Biochemist: A tryptophan stands next to an arginine on one helix of our target, an acyl dehydratase, and the site runs from there across to a beta strand. We start with a 65-residue minibinder.

Target: MSAPLEDLLKMTPEEIQSHNERPTADELRNKTQTYYEDVNVGDELPKYVYNQTPTHLFRWSAAIENFHRIHYDLDFGMNHDKNPSILVHGSWKQSVVPQYLKDFTLPKGWPWKASFEHRAMLVPGDTLIVWAIVTNKYEKGGMGFIEVDLGMKTQDGVESMPGSATVVLPLKGGIDIPYPFVAPKD

Starting binder: GIRVDIKFTDTDPDYDFITYLAKIRDPDGDVSYYRVTVFYFDDDDFDDILLLLMEPIDPDEPFDQ

How do they fit together?

Structural biologist: The binder's first strand pairs with the target strand from W112 to H118. Its other strands face the target helix bearing S95, P98 and K102, while an acidic binder loop leads toward the target's R59 and W60. All structures and changes in binding here come from computation rather than measurement. Each trial is compared with the parent sequence, meaning the best design so far.

Biochemist: What's the likely effect of V4Y with V38Y?

Structural biologist: Likely a loss in binding. In the first strand, Y4 keeps valine's contact with the target's F116 and adds Q94 and H118. In the third, Y38 trades the target's S95 for P98 and a hydrogen bond to the Q99 backbone. But the binder's I2 stops packing against the target's H118, so the rings may displace existing contacts.

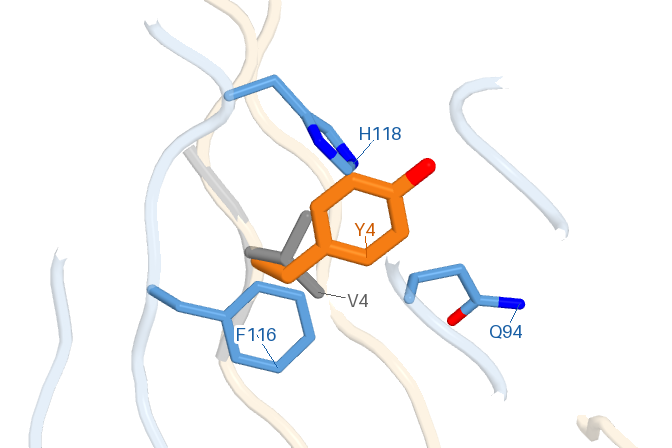
V4Y beside the target's Q94, F116 and H118, with the old side chain gray, the new one orange and target residues blue. Throughout, dashed lines are the polar contacts of just the one model drawn; some don't hold up in repeat predictions, and the text doesn't count them.

Biochemist: Is binding preserved in the K7E, L52K variant?

Structural biologist: No, it's predicted to fall. Binder position 7 hardly meets the target either way. K52, in the fourth strand, still lies against the target's W60 and adds hydrogen bonds to S95 and the S91 backbone. However, the binder's I49 and L50 lose their backbone hydrogen bonds to the target's R59, perhaps because accommodating a charge disturbs that stretch.

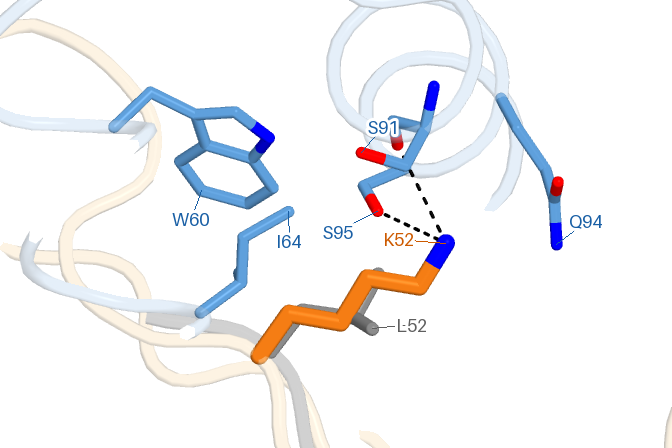
L52K with the target's W60, I64, S91 and S95.

Biochemist: Evaluate Y20I with L50Q: better binder, worse binder, or equivalent?

Structural biologist: Worse, by prediction. The binder's Y20, in the second strand, rests on the target's P98, a favorable pairing of aromatic ring and proline, whereas isoleucine only grazes it. Q50 loses the backbone hydrogen bond that leucine made to the target's R59. Either change could be responsible.

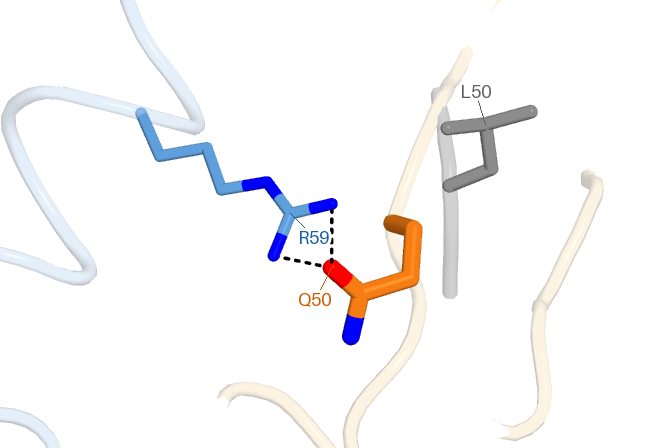
L50Q near the target's R59.

Biochemist: What should we expect from I6L and I18Y?

Structural biologist: Weaker predicted binding. Y18 touches the target's P98 and K102 just as isoleucine did. L6 keeps the target's A114 and F116 and adds P98, but the nearby binder F8 loses its packing on the target's L101, W112 and K113. Leucine's different branching may crowd that ring.

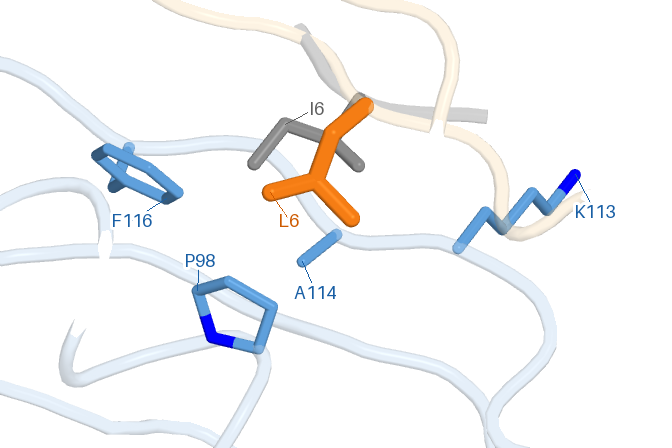
I6L among the target's P98, K113, A114 and F116.

Biochemist: Does binding hold up with I18M and Y20W?

Structural biologist: No, the model has it reduced. Both second-strand residues keep their contacts and reach further, M18 to the target's Q99 and W20 to its S95. Meanwhile the binder's V38 loses S95 and its I49 loses the target's V96, suggesting that the extra reach comes at their expense.

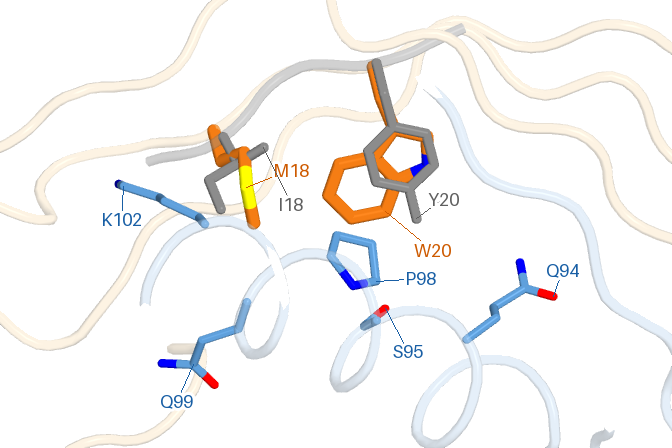
I18M and Y20W facing the target's S95, P98, Q99 and K102.

Biochemist: Is V4I with D5Q better, worse, or equivalent?

Structural biologist: Predicted to be worse. I4 retains the target's F116 and adds H118, but Q5 merely touches the target's S115, where aspartate made a hydrogen bond. Farther off, the salt bridge from the binder's D48 to the target's R22 disappears, which the local changes don't readily explain.

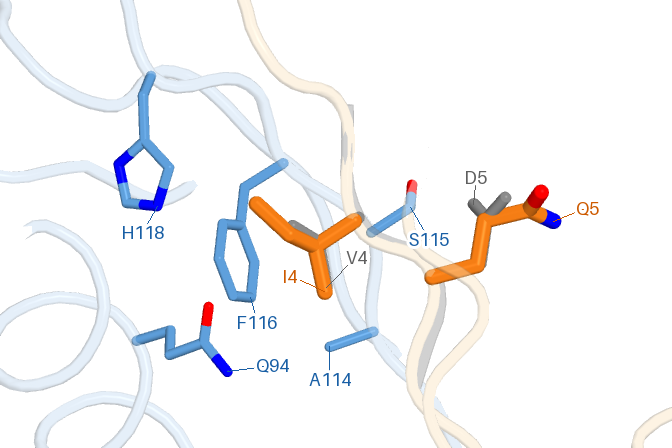
V4I and D5Q along the target's S115, F116 and H118.

Biochemist: What's the likely effect of Y40S plus L52V?

Structural biologist: Probably a loss in binding. V52 keeps the target's W60 and picks up I64. In the third strand, though, the binder's Y40 lay against the target's Q99, and serine scarcely reaches it. Losing that broad ring is a plausible cost, although the mutations aren't separated.

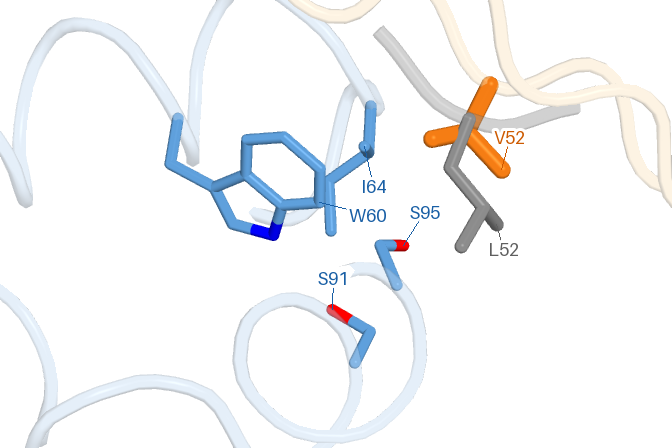
L52V beside the target's W60 and I64.

Biochemist: Is binding preserved with Y20V and I49L?

Structural biologist: No, it's expected to drop. V20 has no stable contact in place of tyrosine's with the target's P98. The binder's loop residue I49 nestled among the target's W60, S95, V96 and Q99; leucine keeps only W60 and S95 and loses the backbone hydrogen bond to R59. Shape seems to matter there, since the side chains are isomers.

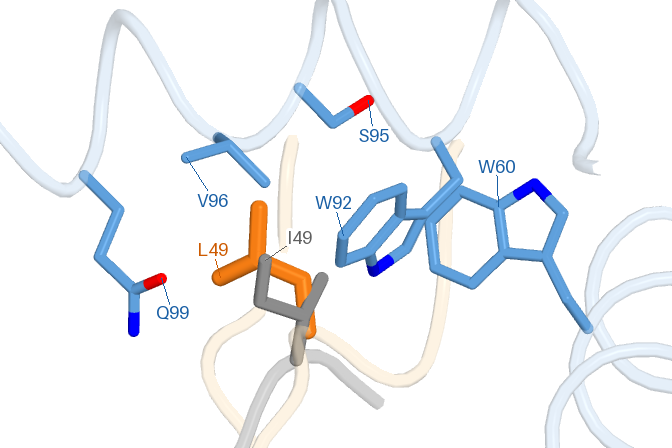
I49L among the target's W60, S95, V96 and Q99.

Biochemist: Evaluate I49L paired with F46Y.

Structural biologist: A worse binder in the prediction. This time L49 makes no lasting contact. Y46, in the same loop, still lies against the target's T55, H56 and R59 but loses phenylalanine's backbone hydrogen bond to H56. Both I49L variants fare worse, which points toward isoleucine without isolating it.

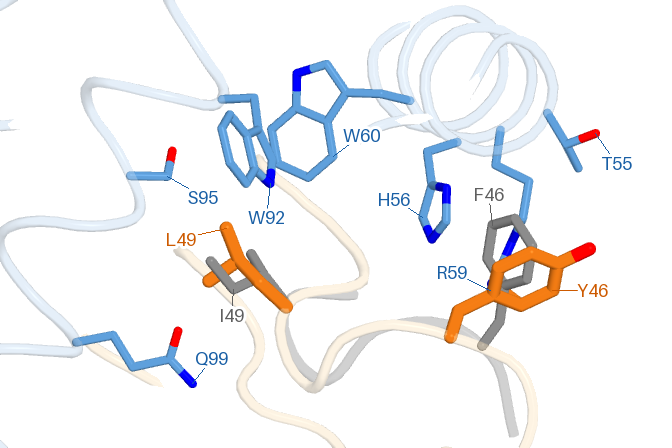
F46Y and I49L near the target's T55, H56, R59 and W60.

Biochemist: What's the likely effect of T11Y and L51G?

Structural biologist: Likely a gain in binding, and both mutations enter the parent sequence. At the end of the first strand, Y11 keeps threonine's contacts with the target's K102 and W110, and trades P111 for L106. An aromatic ring plausibly covers this largely nonpolar patch better. G51 gives up leucine's packing on the target's A63, possibly letting the binder settle differently. The binder's F8 also gains the target's W110, and its D16 forms a salt bridge to K102. Neither mutation can take sole credit.

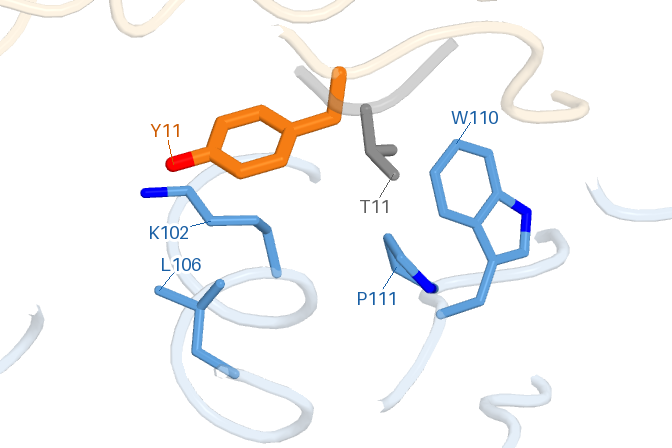
T11Y beside the target's K102, L106, W110 and P111.

Biochemist: Does that new parent sequence keep its binding with I2Y and Y20F?

Structural biologist: No, predicted binding is reduced. Y2 pairs with and packs against the target's H118 as isoleucine did, though the binder's G1 loses its hydrogen bond to the target's E117. In this parent sequence, the binder's Y20 also hydrogen bonds to the target's Q94. Phenylalanine keeps P98 but lacks the hydroxyl for that bond, which may contribute.

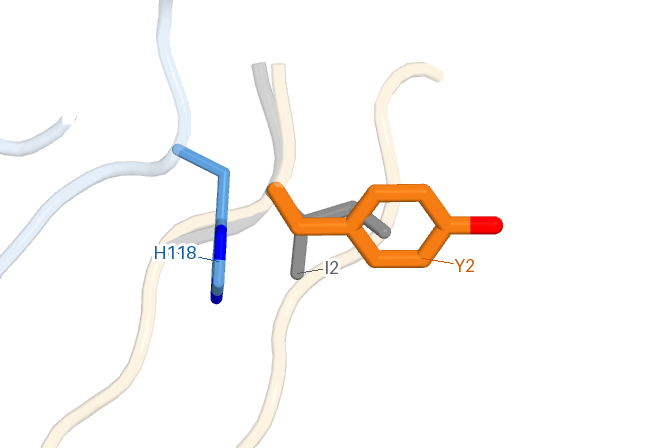
I2Y against the target's H118.

Biochemist: Better, worse, or equivalent for I6F with T9S?

Structural biologist: Far worse, as modelled. Binder position 9 only brushes the target's W110 either way. F6 extends to the target's Q94, V97 and P98 while giving up side-chain packing on A114. The binder's Y11 and D16 lose their recently gained contacts with the target's L106 and K102, so the bulky ring may unseat the sheet.

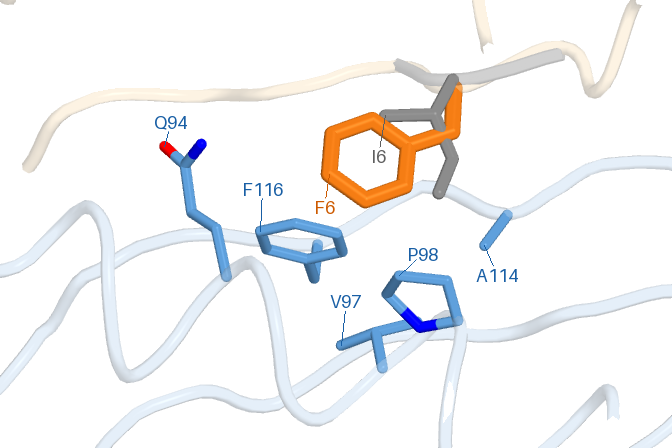
I6F among the target's Q94, V97, P98, A114 and F116.

Biochemist: What would D5I and Y20R do?

Structural biologist: Likely a large loss in binding. Isoleucine cannot make the binder D5's hydrogen bond to the target's S115, and arginine puts a flexible, charged chain where tyrosine met the target's Q94 and P98. The complex can't be modelled reliably, so those explanations rest on chemistry alone.

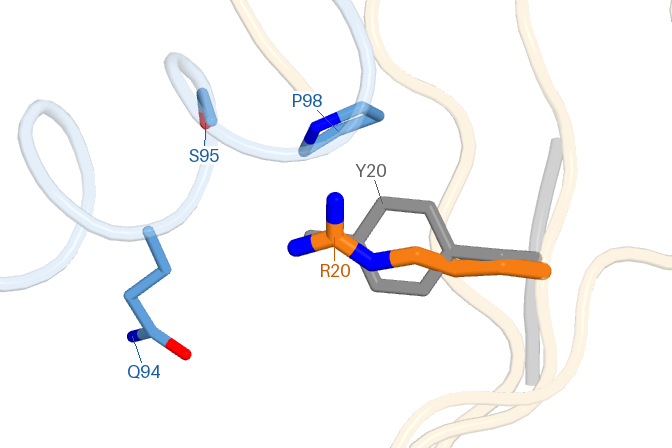
Y20R with the target's Q94, S95 and P98.

Biochemist: Is binding preserved in the V38S, D48R variant?

Structural biologist: Preserved and improved, by prediction, so both mutations join the parent sequence. The binder's D48 formed a salt bridge with the target's R22. Arginine instead makes one with D103, packs on A25 and hydrogen bonds to the P23 backbone, despite the like charge of the target's K102 nearby. The binder's D47 now pairs with R22. S38 largely gives up valine's contact with the target's S95, and may leave room for the binder's Y40, which gains the target's K102. The improvement belongs to the pair.

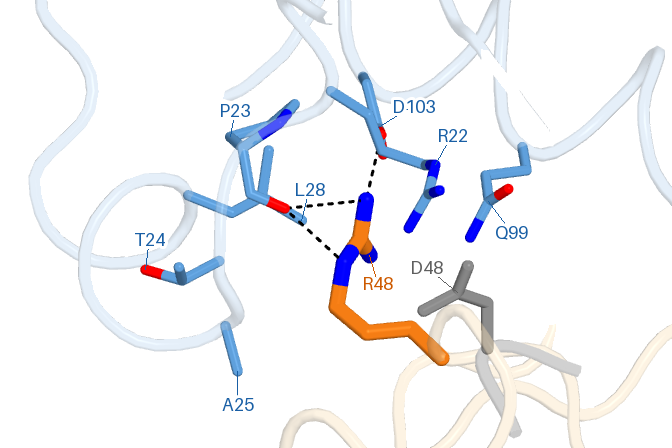
D48R near the target's R22, P23, A25 and D103.

Biochemist: How do you evaluate F46L with R48L?

Structural biologist: A worse binder, computationally. L48 loses arginine's links to the target's P23, A25 and D103, as a shorter, uncharged side chain might. L46 keeps the target's H56 and adds T55, but swaps packing on R59 for a backbone hydrogen bond. The binder's Y40 also loses its hydrogen bonds to the target's S95 and Q99 backbone.

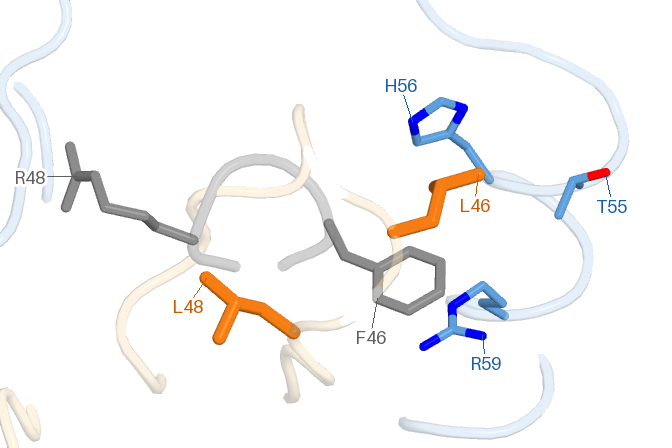
R48L and F46L with the target's T55, H56 and R59, the old binder laid onto the new pose.

Biochemist: What's the likely effect of F8G and I18K?

Structural biologist: A large predicted loss in binding. The binder's F8 fills a hollow lined by the target's P98, L101 and W110 through K113. Glycine keeps only the backbone pairing with W112, and the empty space is probably costly. K18 still touches the target's K102, but brings like charges together, and the binder's D16 loses its salt bridge there.

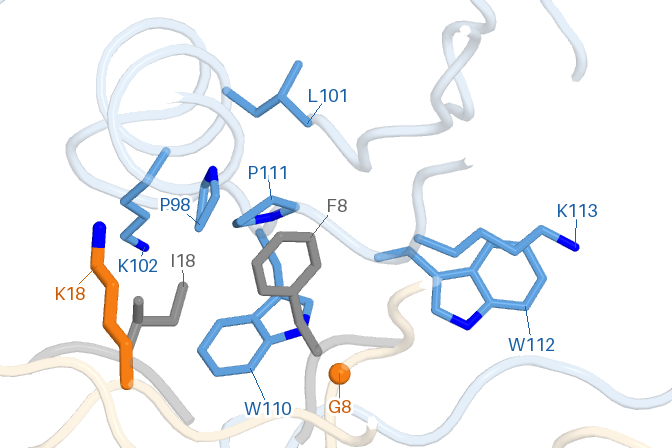
F8G and I18K with the target's P98, L101, K102, W110 and W112.

Biochemist: Does binding survive I6K with F8Y?

Structural biologist: It's predicted to fall sharply, and the binder shifts position. K6 leaves the target's A114 for Y179, while Y8 leaves most of the hollow and touches the target's W110 and Y179. Strand pairing with the target's W112, A114 and H118 is lost. A charge and a hydroxyl are probably hard to bury on this nonpolar face.

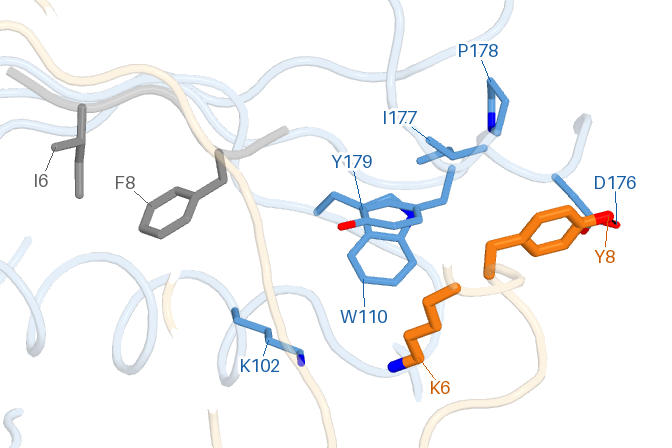
F8Y and I6K near the target's W110 and Y179, the old binder laid onto the new pose.

Biochemist: Is D44N with L52D better, worse, or equivalent?

Structural biologist: Worse, according to the prediction. The binder's loop residue D44 touched the target's T24 and accepted a hydrogen bond from the A25 backbone; asparagine does neither. D52 still meets the target's W60, but a carboxylate is presumably a poorer partner than leucine for that ring.

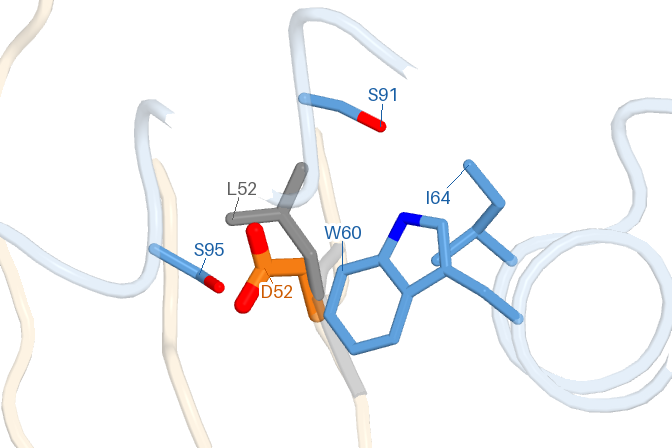
L52D beside the target's W60, I64, S91 and S95.

Biochemist: Which design comes out best overall?

Structural biologist: The one carrying T11Y, V38S, D48R and L51G. Its predicted binding is far better than the starting binder's, and its interface is modelled with confidence.

Final binder: GIRVDIKFTDYDPDYDFITYLAKIRDPDGDVSYYRVTSFYFDDDDFDRILGLLMEPIDPDEPFDQ

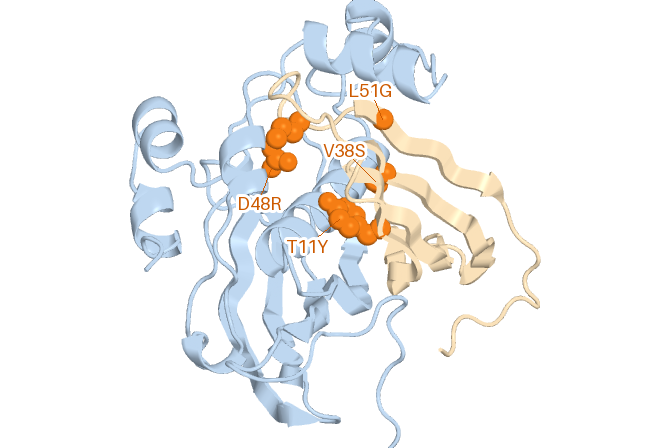
The final complex, with the target pale blue, the binder pale orange and side chains that differ from the start as orange spheres.

Biochemist: So what does this target want from a binder?

Structural biologist: With the caution that mutations came in pairs, the predictions favor a strand paired along the target's W112 to H118. On it, they favor compact, branched V4 and I6, D5 bonding to the target's S115, F8 filling the hollow beside the target's L101, and Y11 covering its L106 and W110.

Against the target helix from Q94 to K102, they favor the binder's Y20 and Y40, for both packing and hydrogen bonding, with acidic D16 for K102. The binder loop does best with D47 toward the target's R22, R48 toward its D103 and F46 on its H56 and R59. The binder's I49 and L52 supply nonpolar cover for the target's W60, while small residues suffice at binder positions 38 and 51.

The predictions argue against bulk or charge at binder position 6, removing the ring at 8, replacing Y20, and charge at 52. They also discourage enlarging side chains merely to touch more of the target, since new contacts often come with losses elsewhere.